The target is a RiboL-PSP-HEPN domain-containing protein from Spirosoma, and the sequence used here may be just one domain of it. The binding site lies on its helices and mixes hydrophobic, polar and charged side chains.

Target sequence: MKDIVEQLFTKAQAHKESYNTFSDRDIRTSFFGTMVNQCATVHINLTINERYIEEGSKACRTLFANDQGRVDNYKHHFTQNCRELIVEAALFQSELVFRTLSANLTGNDIYDGSTLPQLVSRLFVDTENNWQKEESKLVILLSTIRNTIHTGGVYFKKTAGDTKDFKGNNYTFTYGKPPTFSEGITILDLVSEFFDAMKVLFDSPNIASIGPLEHPNYHAIEE

Starting design, a minibinder of 65 residues: MTVKEQIIQALQEIAAELRAQGTGSSNTLAAATEALVEVVKEDDSENDADFAPIQDVVRLLNRAL

Predicted starting complex, target first:
């Protein structure tokens, strides 16, 4: 996990730097800047946990009464929370970006009642406009993962289940079960692809033609 | 500041940021980070090399800011 989180940090930082002609408060720079901070936060925590949380250690005696079952349970939940923090931050920040861009392009209110699929369909446009464009599929896949996190890591949306595809891979959600890819690094690999998808969005002709566009919360902070 | 003190300060800032986010996952990670601050404080090593892997991560974070 630590190595993939470092790779996420490095990618987010490189993408942030590609927008260095914009202020740090611009929605493009702010998106990647937030991801840099979240990945660094997780990486520091993983590094310190690896150093100090060991069988028979002072930390195990102090925090867990030297009970290996409590240590193992802690490590499992800690790892899960690290993945969830990164996924939730990526989607929360991206939804705000999508609403801000959509409002700029359409002249509508930022909270106009558009659903995430509607925002994605409006924004991920090219000459061959296709709802099944790989970037759009990825956003919907990650949204389904985030919604599963909110129901305790177990899929409860459709009793028949669901299968999402992305870049020739199938991601299966089975009713009443955690997704088989919810553990390990698969979700974080999808976040890595998502950082590239967001860069594709920002560099697309219709978005790249937008001038500086500050995040609304920074505007309120300046007052 | 010593390397150990720099790490403690960075962890305390991270825990405060996670508390400010206020989600279930961020609050759980904040609590874990706060507990790790106490573990690092109780590490009586005076050899800065023992903290080098953590210092590299702190330096990476500082370059991002």
């Amino acid at each position: 996990m630590k190595d993939i989180v470092e790779q996420l940090f490095t990618k987010a930082q490189a993408h942030k730097e590609s927008y260095n002609t914009f202020s740090d408060r611009d929605i493009r720079t702010s998106f990647f800047g937030t991801m840099v901070n979240q990945c660094a936060t997780v990486h520091i925590n993983l590094t310190i946990n690896e150093r100090y949380i060991e069988e028979g250690s002072k930390a195990c005696r102090t925090l867990f009464a030297n009970d290996q079952g409590r240590v193992d349970n802690y490590k499992h939940h800690f790892t899960q929370n690290c993945r969830e923090l990164i996924v939730e931050a990526a989607l929360f920040q991206s939804e705000l970006v999508f609403r801000t861009l959509s409002a700029n392009l359409t002249g509508n209110d930022i909270y106009d009642g558009s659903t995430l699929p509607q925002l994605v369909s409006r924004l991920f446009v090219d000459t061959e406009n296709n709802w099944q464009k790989e970037e759009s599929k990825l956003v919907i896949l990650l949204s389904t993962i985030r919604n599963t996190i909110h129901t305790g890591g177990v899929y409860f949306k459709k009793t028949a289940g669901d299968t999402k595809d992305f870049k020739g891979n199938n991601y299966t959600f089975t009713y009443g079960k955690p997704p088989t890819f919810s553990e390990g690094i698969t979700i974080l690999d999808l976040v890595s692809e998502f950082f590239d998808a967001m860069k594709v969005l920002f560099d697309s002709p219709n978005i790249a033609s937008i001038g500086p566009l500050e995040h609304p919360n920074y505007h309120a902070i300046e007052e | 500041m010593t390397v150990k003190e720099q790490i403690i300060q960075a962890l305390q800032e991270i825990a405060a940021e996670l508390r400010a986010q206020g989600t279930g996952s961020s609050n759980t990670l904040a609590a874990a980070t706060e507990a790790l601050v106490e573990v690092v404080k109780e590490d009586d090593s005076e050899n800065d090399a023992d903290f080098a892997p953590i210092q590299d991560v702190v330096r990476l974070l500082n370059r991002a800011l």

Nothing here is measured: the structures come from a model, and every effect on binding is a prediction from rating those modelled interfaces. Each round alters the binder and is compared with the best design so far.

Q: The starting design has no reliable placement on the target, and so no contacts to go by. What happens on changing valine 3 to alanine, in its first helix?

A: The design is more likely to bind, by the model, and Ala3 is kept. It makes no consistent contact with the target, so any benefit is probably indirect.

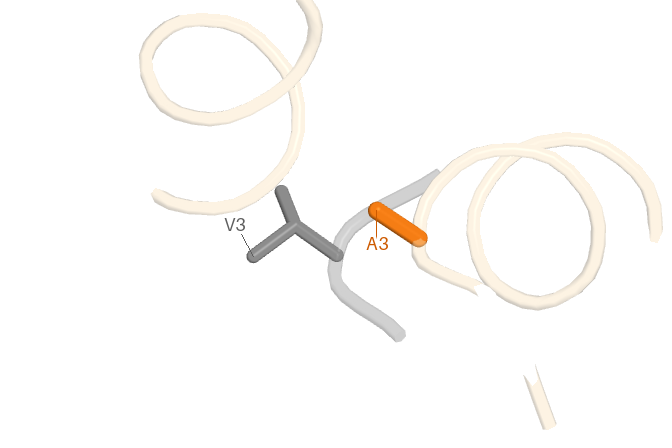
Valine 3 to alanine, with the old side chain in gray and the new in orange; target residues, blue in these close-ups, are too far away to appear. The close-ups each come from a single predicted structure, whose polar contacts are dashed; only those that persist from model to model count as bonds in the text.

Q: In the binder's third helix, Ile54 rests against the target's Ile48 and Arg51. What about isoleucine 54 to lysine?

A: Predicted binding is weaker, and the model no longer places the binder with confidence. Lysine probably suits neither neighbour, bringing a charge to a hydrophobic residue and a like charge to an arginine.

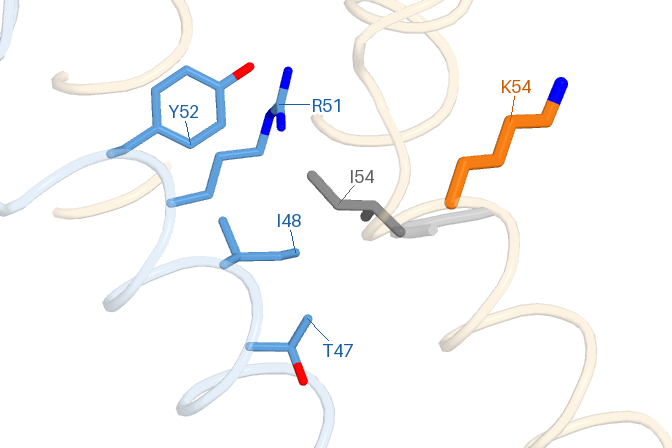
Isoleucine 54 to lysine, with target Thr47, Ile48, Arg51 and Tyr52.

Q: Next door, Pro53 has no lasting contact with the target. How does proline 53 to aspartate fare?

A: Predicted affinity rises, and the substitution stays. Asp53 forms a salt bridge with target Arg51, while the binder's Asp43 loses its own bridge to that residue. Binder Ser25 also gains a hydrogen bond to target Glu84. The charge pairing is a plausible cause, and removing a proline may steady the helix too.

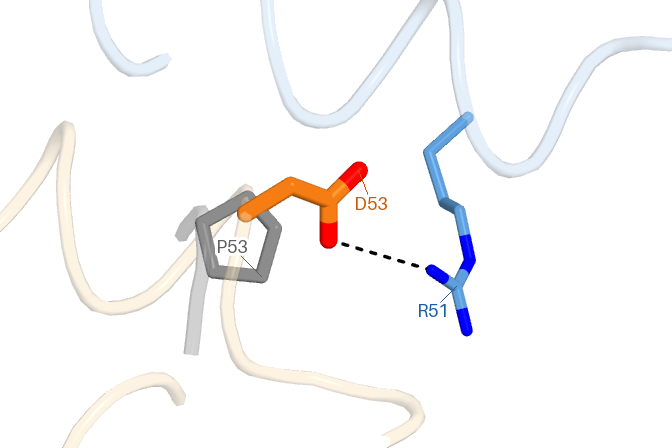
Proline 53 to aspartate, with target Arg51.

Q: Binder Ile54 still lies on the target's Ile48 and Arg51. What does isoleucine 54 to glutamine do?

A: Predicted affinity falls sharply, and again there is no dependable pose. Glutamine is uncharged, so the problem shared with lysine is probably the loss of hydrophobic packing.

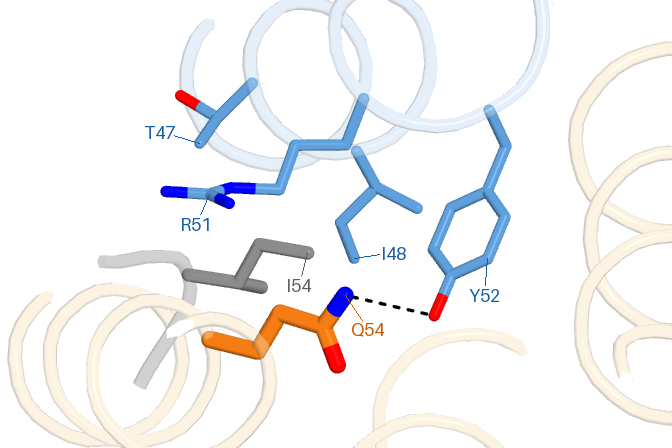
Isoleucine 54 to glutamine, with target Thr47, Ile48, Arg51 and Tyr52.

Q: In the binder's second helix, Thr28 touches target Asn81, and Glu42 has a backbone hydrogen bond to target Lys58. What comes of threonine 28 to glutamine together with glutamate 42 to tryptophan?

A: The pair is expected to help, and both are carried forward. Gln28 still touches Asn81. Trp42 keeps the backbone bond and spreads its ring over the target's Lys58, Ala59, Thr62 and Leu63. That added surface could matter, but this round cannot separate the two substitutions.

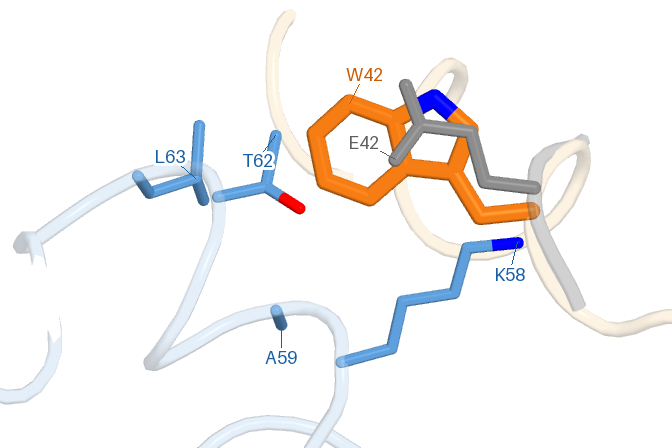
Glutamate 42 to tryptophan, with target Lys58, Ala59, Thr62 and Leu63.

Q: Val39, also in the second helix, sits against the target's Tyr52 and Ala59. What is the effect of valine 39 to leucine?

A: The design is much less likely to bind, by the model. Leu39 additionally reaches target Ile53 and Leu63, but nearby contacts shift: binder Leu36 loses Ile53, and binder Trp42 loses Ala59. The longer side chain may push its helix out of a snug fit.

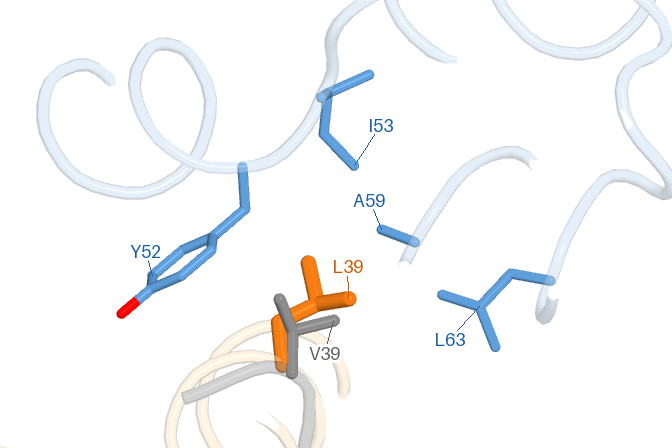
Valine 39 to leucine, with target Tyr52, Ile53, Ala59 and Leu63.

Q: Phe51, in the binder's third helix, only grazes the target's Arg51 and Tyr52. How about phenylalanine 51 to tryptophan?

A: Predicted affinity decreases steeply. Trp51 brushes the same residues just as lightly, so the contacts do not explain the result. The larger ring may fit poorly within the binder itself.

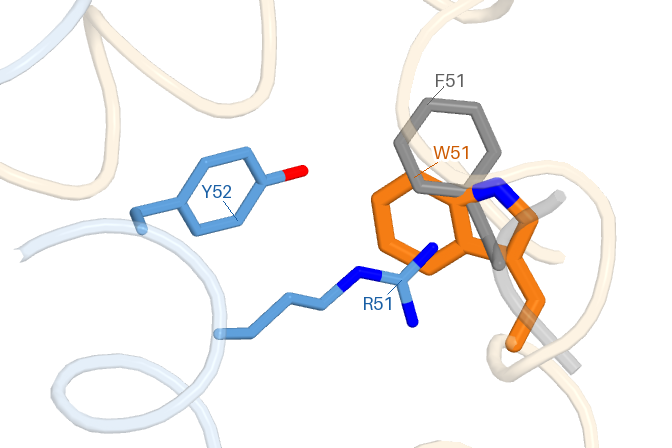
Phenylalanine 51 to tryptophan, with target Arg51 and Tyr52.

Q: In the current model, the binder's loop residue Asp43 has a salt bridge to target Arg51, and both hydrogen-bonds to and leans on target Tyr52. What follows from aspartate 43 to tryptophan?

A: This is expected to hurt badly, and the binder's placement becomes uncertain. A bulky, uncharged ring probably cannot replace the polar interactions of a small carboxylate.

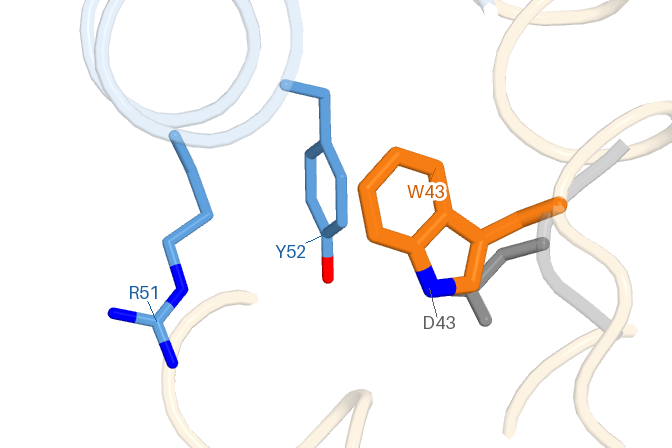
Aspartate 43 to tryptophan, with target Arg51 and Tyr52.

Q: Ala35, in the second helix, makes no regular contact with the target. Where does alanine 35 to valine lead?

A: Predicted binding is much stronger, and this becomes the best design so far. Val35 packs against the target's Phe64 and Tyr74, and binder Ala32 gains packing and a backbone hydrogen bond with Tyr74. Binder Leu29 trades target Asn45 and Phe78 for Leu85. Valine seems to fill a hydrophobic gap that alanine is too short to span.

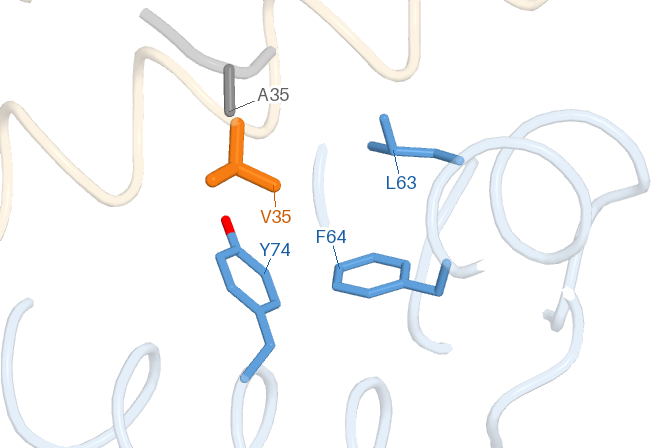
Alanine 35 to valine, with target Leu63, Phe64 and Tyr74.

Q: Binder Leu36 nestles among the target's Asn45, Ile48, Asn49, Ile53, Tyr74 and Phe78, while binder Asp53 pairs with target Arg51. What about leucine 36 to tryptophan plus aspartate 53 to tyrosine?

A: Predicted affinity falls. Trp36 keeps the same neighbours and adds a hydrogen bond to Asn45. Tyr53 gives up the salt bridge, instead touching target Thr47 and hydrogen-bonding to target Lys2. Binder Val35 also loses target Phe64. Crowding, the missing charge pair, or both could be responsible.

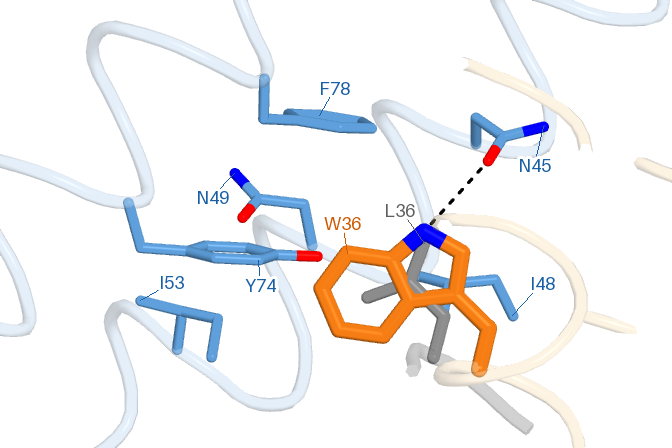
Leucine 36 to tryptophan, with target Asn45, Ile48, Asn49, Ile53, Tyr74 and Phe78.

Q: The binder's Phe51 now just skims target Tyr52. What happens with phenylalanine 51 to lysine?

A: Predicted binding is far weaker. Lys51 finds no steady partner, binder Leu36 loses the target's Tyr74 and Phe78, and binder Asp43 loses its hydrogen bond to Tyr52. Taken with the tryptophan result, this suggests that Phe51 helps hold the binder in shape.

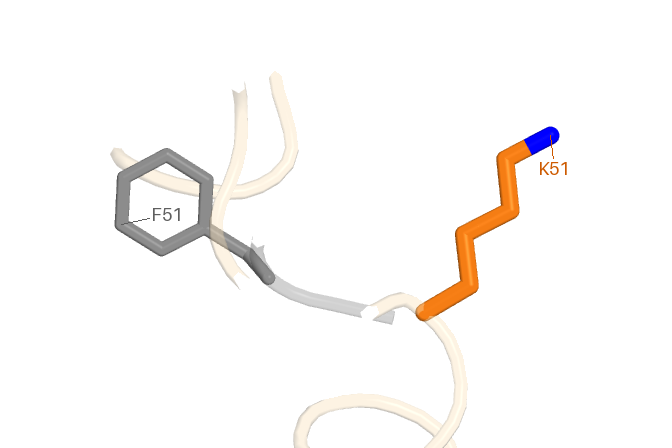
Phenylalanine 51 to lysine, with the old binder laid onto the new pose and no target residue near enough to draw.

Q: Binder Gln28 now has a backbone hydrogen bond to target Asn81. What does glutamine 28 to threonine, the starting residue, do?

A: The design is less likely to bind, by the model. Thr28 touches Asn81 but lacks the hydrogen bond. Threonine branches close to the backbone and suits helices less well than glutamine, which may shift the local geometry.

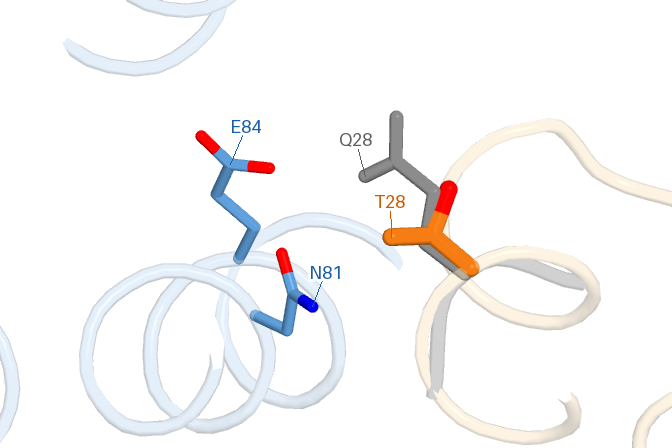
Glutamine 28 to threonine, with target Asn81 and Glu84.

Q: Asp43, in the binder's loop, still lies against target Tyr52 and hydrogen-bonds to it. How does aspartate 43 to proline turn out?

A: Predicted affinity drops a long way. Pro43 makes only glancing contact with target Lys58, and the binder's Val35 and Leu36 lose target Phe64 and Tyr74 respectively. Like tryptophan, proline lacks the carboxylate that appears to anchor this loop, and it may also distort the backbone.

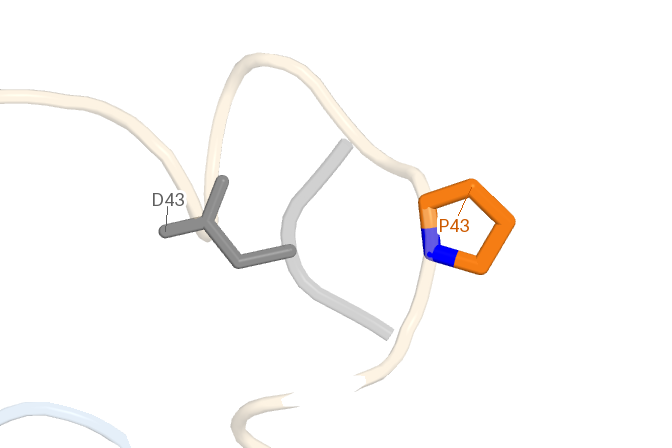
Aspartate 43 to proline, with the old binder laid onto the new pose and no target residue within drawing range.

Q: Leu29, in the second helix, rests on the target's Asn81 and Leu85. What is the result of leucine 29 to tyrosine?

A: Predicted affinity decreases. Tyr29 additionally reaches the target's Val42, Asn45, Phe78 and Cys82, with a hydrogen bond to Asn45. However, binder Ala32 loses its packing on target Tyr74, and binder Val35 comes off target Phe64. The ring may win its contacts at the expense of more useful ones.

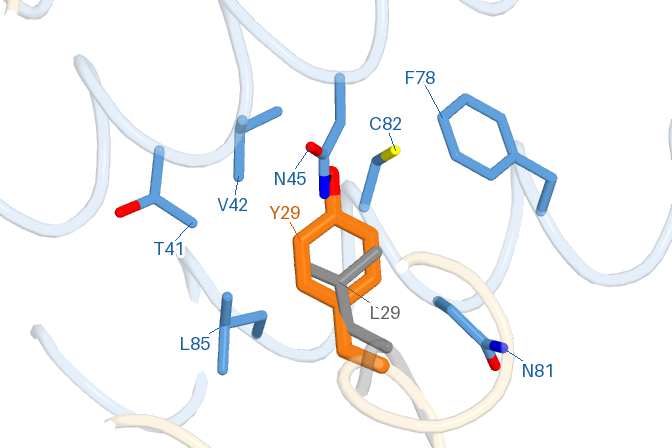
Leucine 29 to tyrosine, with target Thr41, Val42, Asn45, Phe78, Asn81, Cys82 and Leu85.

Q: In the binder's first helix, Leu18 contacts the target's Thr41 and Leu85. What about leucine 18 to tyrosine?

A: Predicted binding is about the same, so leucine stays. Tyr18 keeps both contacts and adds hydrogen bonds to Thr41 and the backbone of target Val42. These may merely repay the cost of taking a hydroxyl out of water.

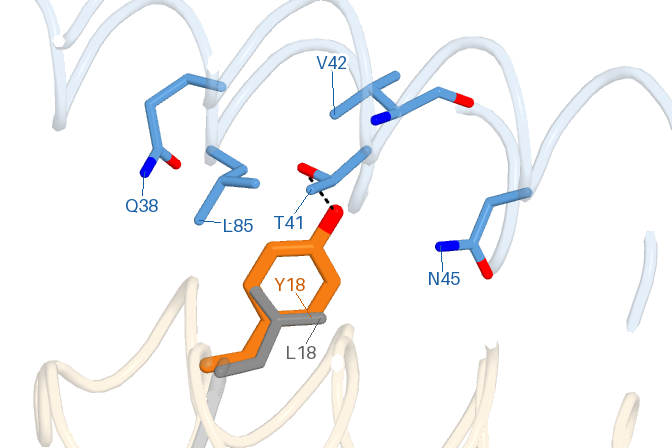
Leucine 18 to tyrosine, with target Gln38, Thr41, Val42, Asn45 and Leu85.

Q: The binder's loop residue Asp44 lightly brushes target Lys58, and its Ile54 packs against target Ile48 and Arg51. What comes of aspartate 44 to serine along with isoleucine 54 to arginine?

A: Together they are expected to hurt a great deal. Neither new residue holds a contact with the target. Arg54 is the likelier cause, given the earlier polar substitutions there, though Ser44 is not tested alone.

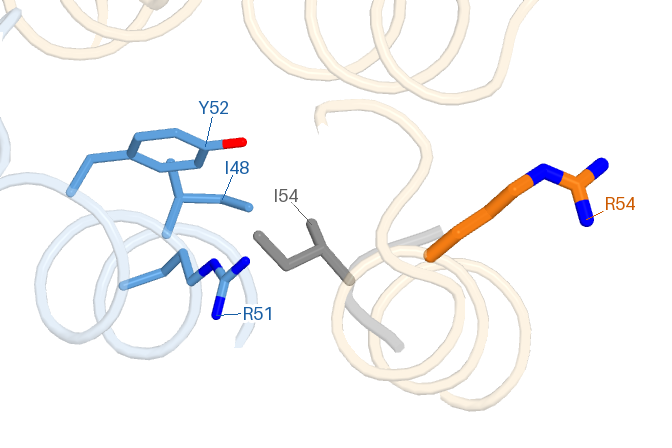
Isoleucine 54 to arginine, with target Ile48, Arg51 and Tyr52.

Q: Binder Gln28 hydrogen-bonds through its backbone to target Asn81. How does glutamine 28 to glutamate compare?

A: Predicted affinity is essentially unchanged, and glutamine is retained. Glu28 preserves the backbone bond, though it brings a like charge near target Glu84. A long, helix-friendly side chain seems to matter more here than its charge.

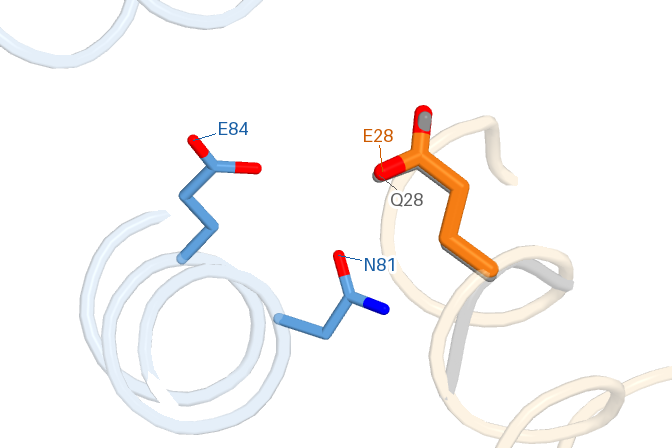
Glutamine 28 to glutamate, with target Asn81 and Glu84.

Q: Binder Trp42 covers the target's Ala59, Thr62 and Leu63. What happens with tryptophan 42 to glutamate, the starting residue?

A: The design is about as likely to bind, by the model, and tryptophan remains. Glu42 still touches Ala59 and Leu63, so the ring appears dispensable. With the threonine 28 result, this hints that Gln28 drove the earlier joint gain, although the design has changed since then.

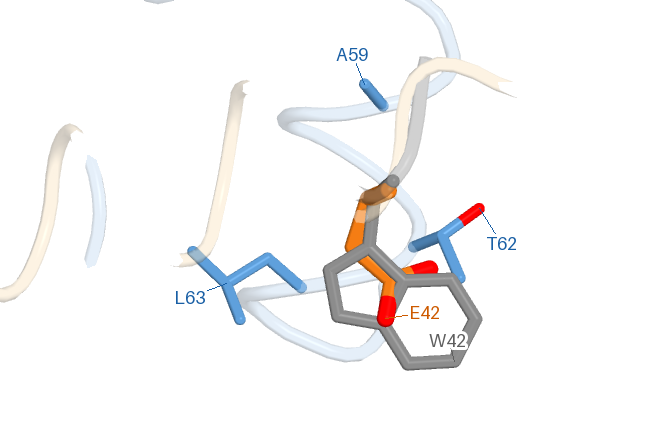
Tryptophan 42 to glutamate, with target Ala59, Thr62 and Leu63.

The best design overall carries five substitutions: valine 3 to alanine, threonine 28 to glutamine, alanine 35 to valine, glutamate 42 to tryptophan and proline 53 to aspartate. Its predicted binding is far stronger than the starting design's, and the model is confident of its interface.

Final design: MTAKEQIIQALQEIAAELRAQGTGSSNQLAAATEVLVEVVKWDDSENDADFADIQDVVRLLNRAL

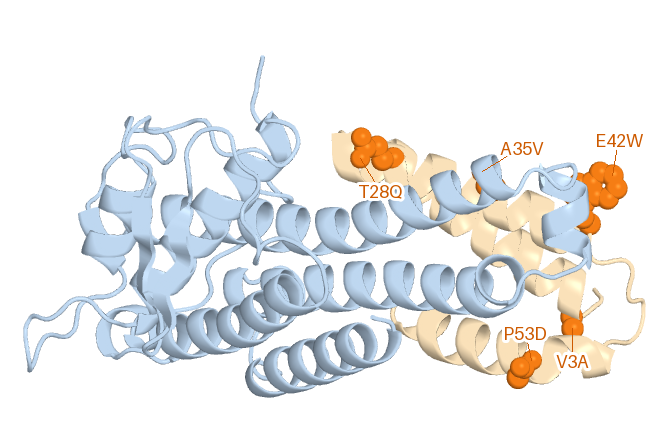
The whole final complex, with the target in pale blue, the binder in pale orange and the side chains that differ from the start as orange spheres.

For this target, the predictions favor a second helix with modestly sized hydrophobic side chains. Binder Val35 meets target Phe64 and Tyr74, binder Val39 fits by target Tyr52 and Ala59, and binder Leu29 rests on target Leu85. Binder Leu36 sits centrally, though its one replacement is not tested alone. In the third helix, they favor hydrophobic Ile54 against target Ile48, and keeping Phe51 despite its slight contact.

Among the binder's polar positions, the predictions favor Asp43 for target Tyr52, Asp53 for target Arg51, and glutamine or glutamate over threonine at 28. Positions 18 and 42 tolerate the alternatives tried. The things to avoid are polar residues at 54, tryptophan or proline at 43, tryptophan or lysine at 51, and extra bulk at 29 or 39, where touching more of the target comes with weaker predicted binding.